# Mutating a minibinder against a DUF427 domain-containing protein

The target was a DUF427 domain-containing protein from a Rhodospirillaceae bacterium: MSNKSPGFERKPDYPLSISKADGRVQVMYRGEKLAESTRALRMTESTYDPVFYIPKGDVRLELLEATDHSTHCPFKGDASYWSIASGGATAVNAVWAYETPYDEVAEITGALAFYASKVDAIEFDAN

The starting design was a helical minibinder of 78 residues: MSEEERLEEIRELLFELAEDIEFMGQEYAAKKRASRLRYFARNLGDDERLLRYLEEVHGVVEHPSLHRLVEKIMRVVQ

Co-folded model of the target and the binder:
Amino acid sequence: MSNKSPGFERKPDYPLSISKADGRVQVMYRGEKLAESTRALRMTESTYDPVFYIPKGDVRLELLEATDHSTHCPFKGDASYWSIASGGATAVNAVWAYETPYDEVAEITGALAFYASKVDAIEFDAN
Amino acid sequence: MSEEERLEEIRELLFELAEDIEFMGQEYAAKKRASRLRYFARNLGDDERLLRYLEEVHGVVEHPSLHRLVEKIMRVVQ
């Protein structure tokens, strides 16, 4: 059984692309490196700023706390959320992932993305 | 960027946000929010009032892509 996106069915020309980032992504929060990856994907979608999706294995998961927050995207599916609890502070629902994304974006399954506004920096050094 | 170019970018982004909110949400609140954003897009000039409304939208819009678009617009308005 396929898991096709209703969004792409209604708007087949919706601009969304996923590619290997081809470089090193680092996420910084309160003096700590939350993530460092040379395996991140970059998603470009519509006119939005690009988003890095980082494999869970490259993220310090011990600093993340899953929450019961969820959102729905007609192109990607249901997003799950984590808060960052580190350095004496909590960034609420600062991290998301699509654990069962629609087929069209299956590449990002389980990879974590961070709100740039809720961390200190998301840095990218291209190869 | 000239003021004319800045206002045109704000207008285009507000229309995009309105369309995307309405597409991704189908309840009455989403339609009302989209209508108000289109009003602002057609009546630019009061940046403080627009920014206050965008902060309200930012506080209630939970979709990651929409949340980030609101932040982008707020940066251009400031």

The site on the target consisted largely of loops and strands. It offered aromatic side chains, including Tyr48, Phe75, Trp96 and Tyr115, among polar and charged ones such as Arg10, Glu45, Thr47 and Lys76. All structures and outcomes here are predictions, with no experimental affinity data behind them.

Each variant was made from the working design, the best one up to that point. At first this was the starting design, which could not be placed reliably on the target.

## Arg68Glu and Lys72Phe

Together, Arg68Glu and Lys72Phe ranked lower than the starting design. They replaced two positive side chains in the binder's fourth helix with an acid and an aromatic ring. Neither design had a dependable placement, so contacts could not explain the result, and the pair was dropped.

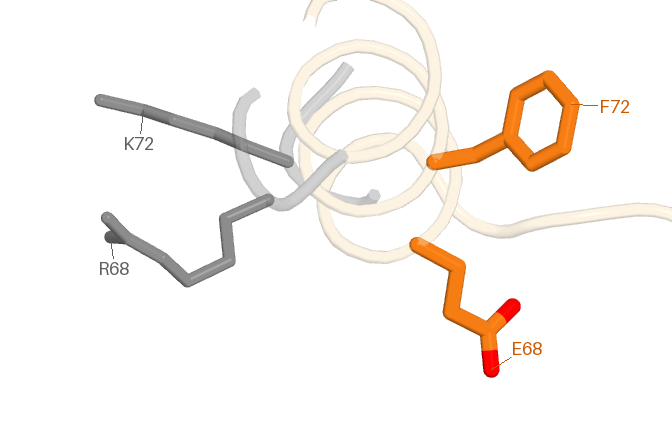
Arg68Glu and Lys72Phe are superposed with old side chains in gray and new ones in orange; target residues, blue in other close-ups, are too distant to appear. Here and below, any dashes link polar atoms that lie close in one sampled model; the description keeps to bonds found in a majority of the models.

## Phe23Leu and Lys72Leu

Computed binding went down with Phe23Leu and Lys72Leu. The binder lost an aromatic ring in helix 1 and a charge in helix 4, both to leucine. Its position on the target remained uncertain, leaving the cause unclear, and the starting design stayed.

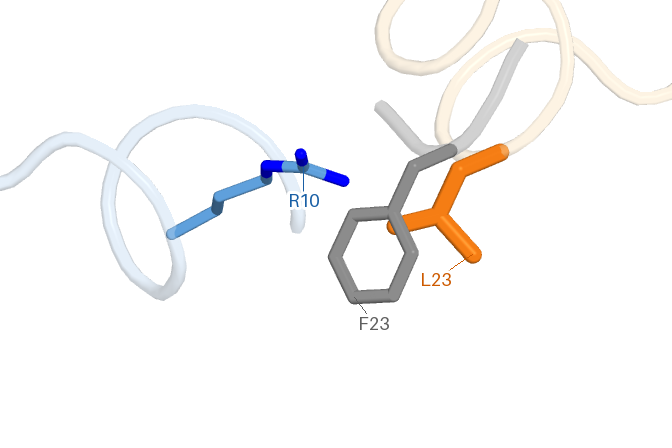
Phe23Leu is shown in superposition beside target Arg10.

## Leu66Val and Leu69Met

The combination of Leu66Val and Leu69Met was predicted to be deleterious. Both mutations kept helix 4 hydrophobic while changing its shape, valine being shorter and methionine more flexible than leucine. There was no trustworthy interface in which to judge their fit, and neither was kept.

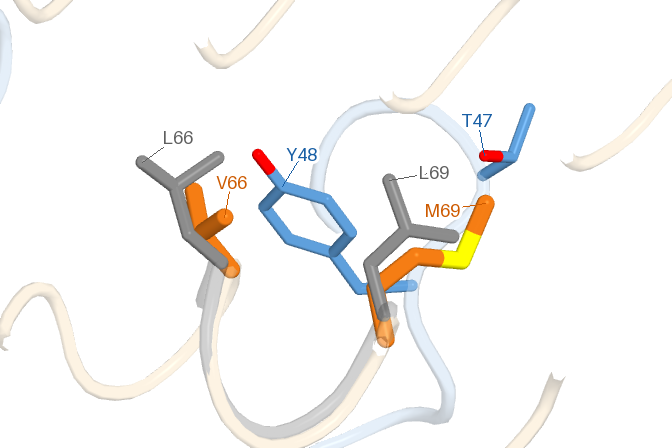
Leu66Val and Leu69Met appear with target Thr47 and Tyr48.

## His63Lys

His63Lys was predicted to bind worse than the starting design. It put a long, positive side chain in the binder loop leading into helix 4. The model still gave no reliable binding mode to interpret, and the mutation was discarded.

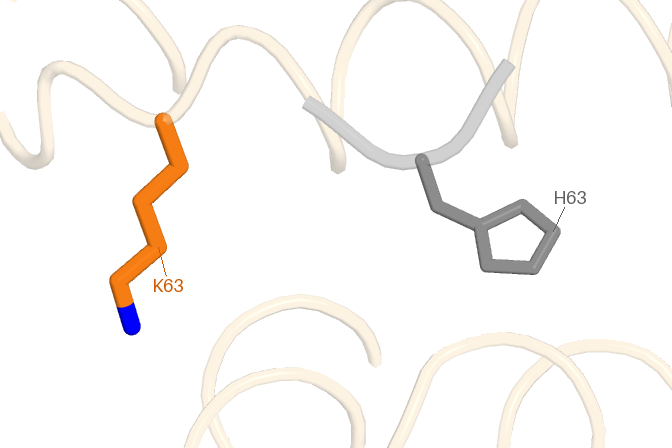
His63Lys is shown in superposition, with no target residue near enough to draw.

## Glu62Met

Glu62Met ranked far higher and became the working design. The binder now had a well-defined placement, in which Met62, in the loop before helix 4, lay against target Tyr115 and hydrogen-bonded to it through its own backbone. Exchanging a carboxylate for a flexible hydrophobic side chain plausibly made it easier for this loop to settle beside the aromatic ring.

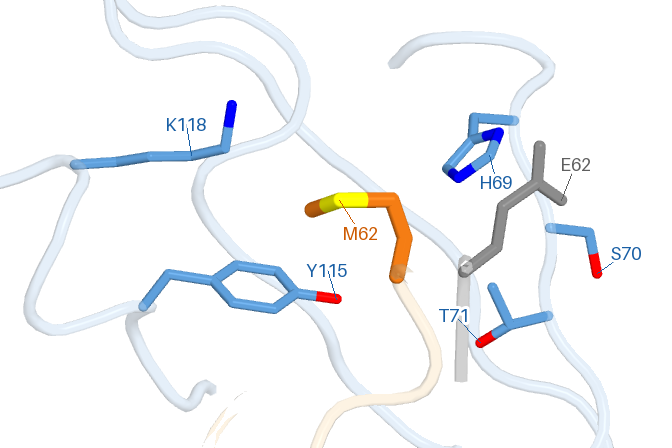
Glu62Met is shown with target His69, Ser70, Thr71, Tyr115 and Lys118.

## Glu16Asp

With Glu16Asp, computed binding went down sharply. In the working design, Glu16 of helix 1 hydrogen-bonded to target Ser46 and Thr47 and rested against the threonine; the variant could no longer be placed with confidence. Aspartate keeps the charge but is one methylene shorter, which suggested that reach mattered here. Glutamate was retained.

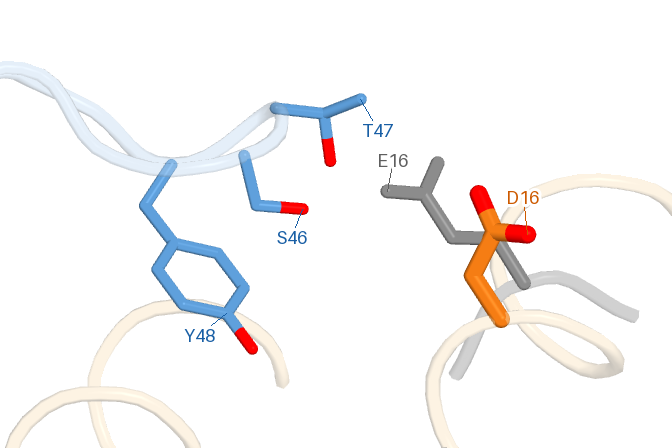
Glu16Asp appears beside target Ser46, Thr47 and Tyr48.

## Glu16Tyr and Arg68Gln

The variant carrying Glu16Tyr and Arg68Gln ranked far lower and was set aside. It removed the binder glutamate that bonded to target Ser46 and Thr47. It also removed Arg68, which had formed a salt bridge with target Glu45, bonded to the Asp49 backbone and leaned on Asp49 and Val51. No reliable placement survived, and either mutation could have been responsible.

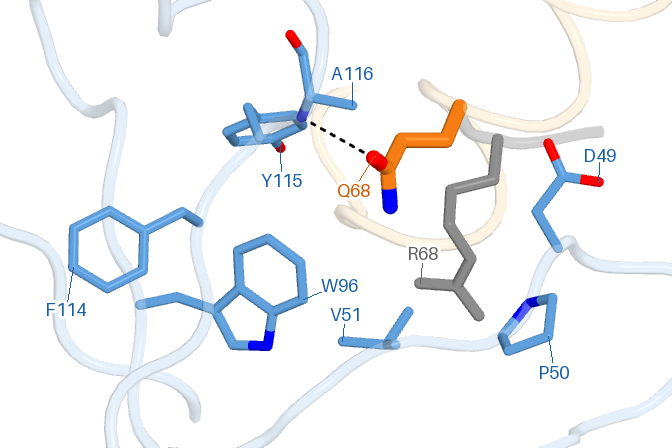
Arg68Gln is shown among target residues including Asp49, Val51, Trp96 and Tyr115.

## Glu16Trp and Glu71Gln

Glu16Trp with Glu71Gln was predicted to bind far worse, and both were dropped. A bulky indole replaced the carboxylate facing target Ser46 and Thr47, while binder Glu71, which had hydrogen-bonded from helix 4 to target Ser117, lost its charge. The binding mode became uncertain. Position 16 was a natural suspect given the aspartate result, though this pair did not isolate it.

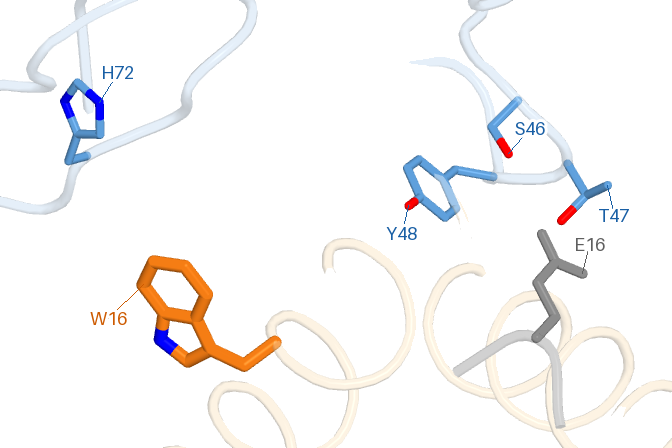
Glu16Trp is overlaid on the earlier pose, with target Ser46, Thr47, Tyr48 and His72.

## Gly25Met and His63Glu

Computed binding went up with Gly25Met and His63Glu, and both entered the working design. Binder position 25, in helix 1, had no persistent target contact before or after. In the loop, Glu63 kept the contact that histidine had made with target Cys73 and added a salt bridge to target Lys76.

That charge pairing was the likeliest explanation, although methionine might also have steadied the helix relative to glycine. The gain came despite losses elsewhere: the hydrogen bonds from binder Glu16 to target Ser46 and from binder His67 to target Ser117, and the salt bridge from binder Arg68 to target Glu45.

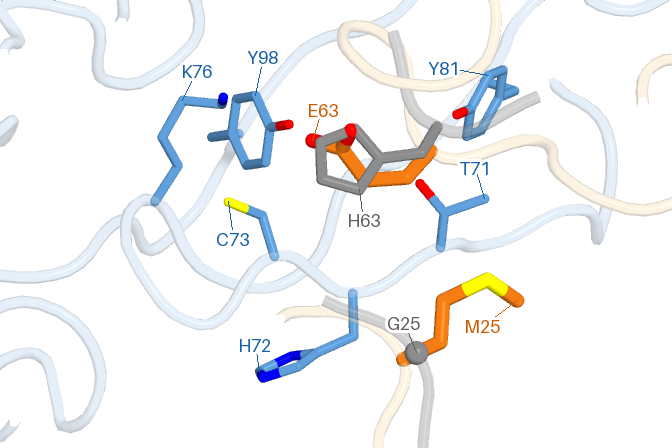
His63Glu and Gly25Met are shown with target residues including Thr71, Cys73, Lys76 and Tyr81.

## Glu16Gln and Pro64Phe

Glu16Gln and Pro64Phe together were predicted to be strongly deleterious. Binder Glu16 had still bonded to target Thr47, and Pro64, at the start of helix 4, had nestled against target Trp96 and Tyr115. The variant had no dependable placement and was rejected. Phenylalanine may have been too large for the proline's niche, but the lost charge at position 16 could also have mattered.

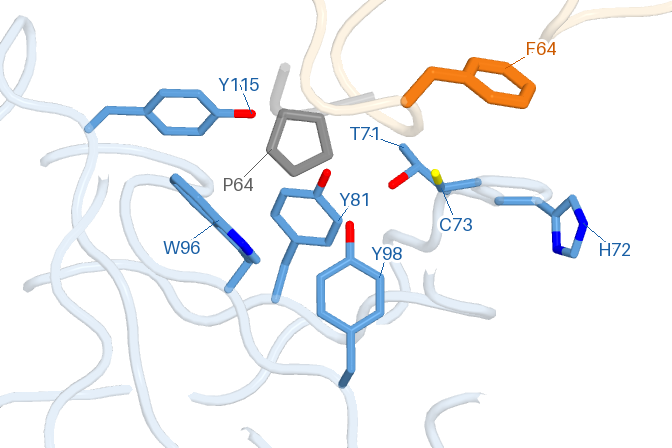
Pro64Phe is overlaid on the earlier pose, near target Tyr81, Trp96, Tyr98 and Tyr115.

## His67Lys

His67Lys ranked far lower and was not kept. At this helix 4 position, lysine lay against target Tyr115 just as histidine had, while the backbone hydrogen bond from binder Met62 to that tyrosine disappeared. A flat imidazole may suit the tyrosine better than a flexible, charged chain does.

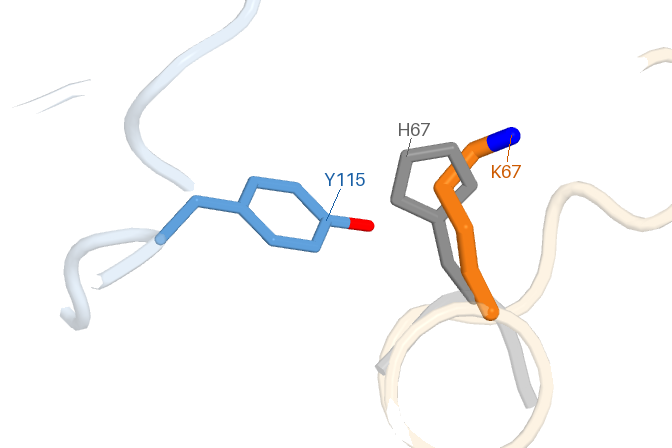
His67Lys appears next to target Tyr115.

## Pro64Met and Leu66Trp

Computed binding fell steeply with Pro64Met and Leu66Trp, so the working design stood. In helix 4, Pro64 had sat against target Trp96 and Tyr115, whereas Leu66 only grazed target Tyr48. With both enlarged, the binder's placement became unreliable. This again fitted a preference for compact, rigid proline, although the tryptophan's effect could not be separated.

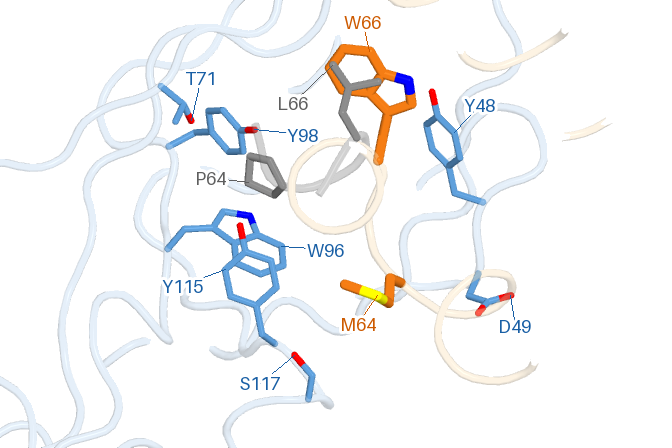
Pro64Met and Leu66Trp are overlaid on the earlier pose, with target residues including Tyr48, Trp96 and Tyr115.

## Phe23Tyr and Glu71Tyr

The Phe23Tyr and Glu71Tyr variant was predicted to bind far worse and was discarded. Binder Phe23 had fitted against target Arg10, Lys11, Pro74 and Phe75, but tyrosine retained only Phe75. At binder position 71, the hydrogen bond to target Ser117 gave way to simple packing. The added hydroxyl may have displaced the ring at position 23, though either change could have been costly.

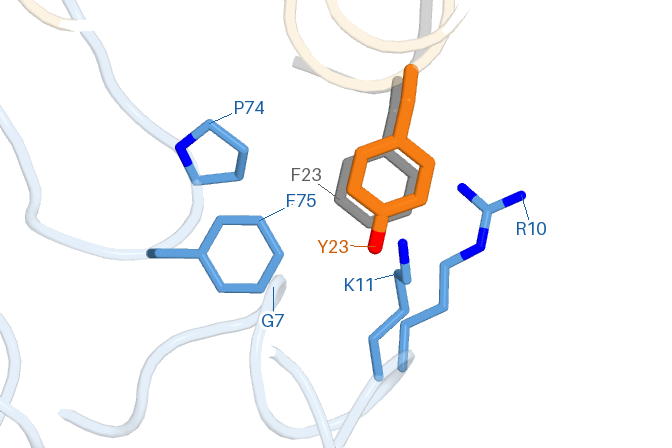
Phe23Tyr is shown with target Gly7, Arg10, Lys11, Pro74 and Phe75.

## Val60Thr

Val60Thr was predicted to be beneficial and was carried forward. Neither side chain at this binder loop position made lasting contact with the target. Elsewhere, binder Met62 lost backbone hydrogen bonds to target Tyr81 and Tyr115, and binder Glu63 came close to the like charge of target Glu45. These contacts did not explain the gain; a polar residue may simply have suited the loop better.

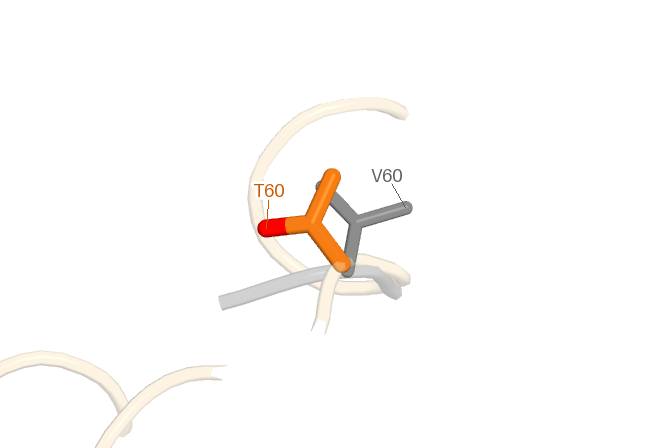
Val60Thr is shown with no target residue in drawing range.

## His67Lys on the Thr60 background

Introduced into the new working design, His67Lys sent computed binding far down and was rejected. Contact with target Tyr115 persisted, and binder Arg68 even gained a hydrogen bond to the backbone of target Pro50. The bond from binder Met62 to the tyrosine was already absent, so its loss could not explain this result, which pointed toward the histidine itself.

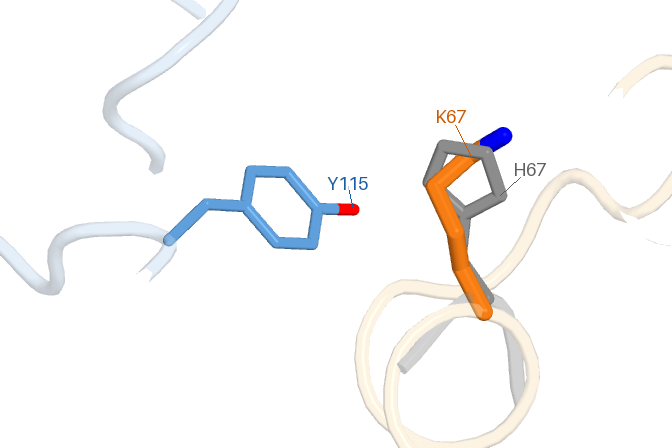
His67Lys is drawn alongside target Tyr115.

## Glu55Gly and His67Lys

Pairing Glu55Gly with His67Lys gave a variant that ranked far lower. Binder position 55, in helix 3, had no stable target contact in either form, and Lys67 again took the histidine's place against target Tyr115. Glycine may have weakened the helix, but the lysine alone had already produced a large drop. Neither mutation was retained.

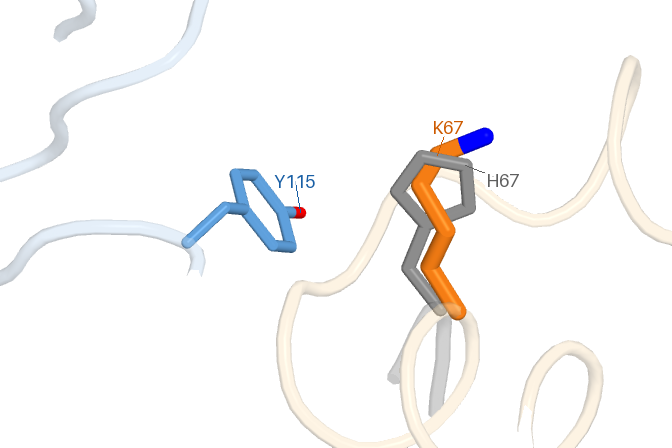
His67Lys in this variant is shown with target Tyr115.

## Lys31Arg and Leu44Pro

Lys31Arg with Leu44Pro was predicted to be highly deleterious, leaving the working design unchanged. Neither binder position, 31 in helix 2 or 44 in a loop, engaged the target consistently before or after, yet binder Met24 lost its contact with target Tyr14. The effect was presumably indirect, perhaps from proline constraining the loop and shifting the helices.

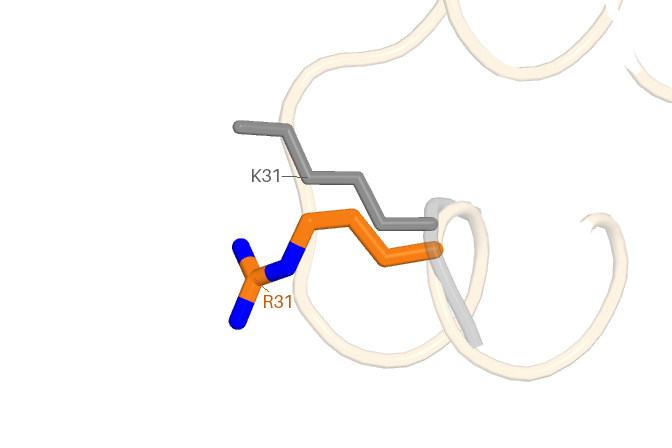
Lys31Arg is shown without target residues, none being close enough.

## Lys31Arg and Val61Lys

The variant with Lys31Arg and Val61Lys was predicted to bind better and became the working design. Arg31 still made no sustained target contact. In the binder loop, Val61 had rested on target His69, whereas Lys61 lay along target Thr71 and hydrogen-bonded to the backbone of Ser70. Binder Gln26 also gained a hydrogen bond to target Arg10.

Lysine's long chain and terminal amine plausibly suited that stretch of target backbone, though its contribution was not isolated. Since Arg31 was tolerated here, proline became the likelier cause of the preceding drop.

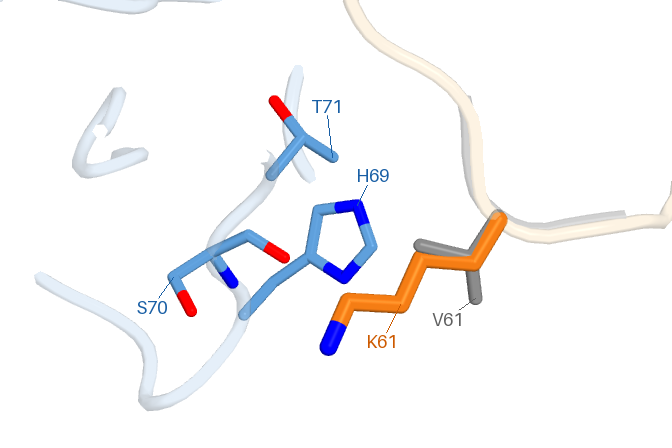
Val61Lys appears with target His69, Ser70 and Thr71.

## Gln26Tyr and Arg68Leu

Gln26Tyr and Arg68Leu together ranked lower and were not adopted. In the loop after helix 1, Tyr26 preserved the hydrogen bond to target Arg10 and added packing against it, and binder Asp20 gained contact with target Tyr48. Leu68 still touched target Tyr115 but lacked the arginine's bond to the backbone of target Asp49. That loss may have outweighed the extra packing, although the two mutations were not tested separately.

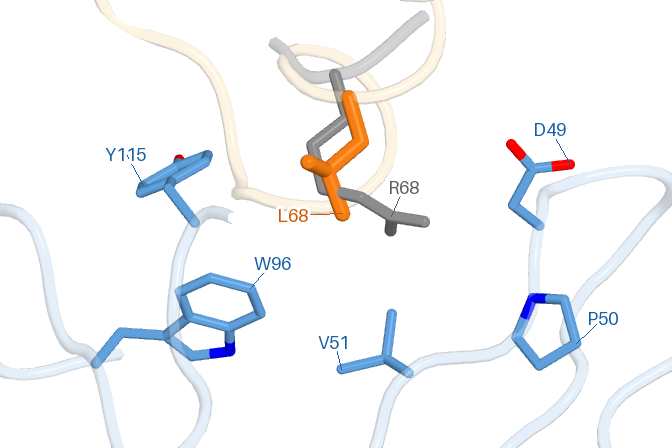
Arg68Leu is shown with target Asp49, Pro50, Val51, Trp96 and Tyr115.

## The final design

The best design overall carried Gly25Met, Lys31Arg, Val60Thr, Val61Lys, Glu62Met and His63Glu. It ranked far higher than the start and had a confidently predicted interface.

Its sequence was: MSEEERLEEIRELLFELAEDIEFMMQEYAARKRASRLRYFARNLGDDERLLRYLEEVHGTKMEPSLHRLVEKIMRVVQ

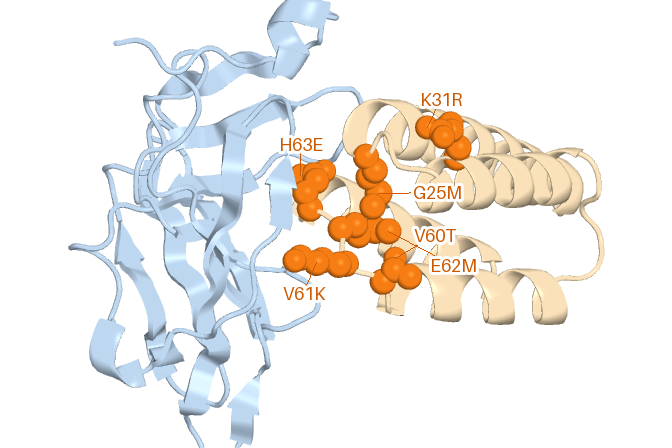
The final complex is shown with the target in pale blue, the binder in pale orange and side chains that differ from the start as orange spheres.

## What this target wants from a binder

The predictions favored tuning the binder loop at positions 60 to 63, which every improving variant altered. Methionine in place of glutamate at 62 gave the large gain, although its initial contacts did not persist in the final interface. Threonine was preferred at 60. Lysine at 61, reaching the target's Ser70 backbone, and glutamate at 63, pairing with target Lys76, were each favored alongside a second mutation.

In helix 4, the modelled interface rested on compact Pro64 against target Trp96, a Ser65 hydroxyl near target Glu45 and Lys76, and hydrophobic Leu69 against target Tyr48. Binder His67 both lay against target Tyr115 and hydrogen-bonded to it, while Arg68 and Glu71 bonded to the target's Asp49 backbone and Ser117, respectively.

Around helix 1, the favored design had acids at 16 and 20 bonding to target Thr47 and Tyr48, nonpolar Phe23 and Met24 covering the patch around target Phe75, and Gln26 bonding to target Arg10.

The predictions argued most clearly against lysine at binder position 67 and against shortening Glu16. Paired mutations also cautioned, less directly, against other replacements of Glu16, enlarging Pro64, altering Phe23, Arg68 or Glu71, and placing proline at 44.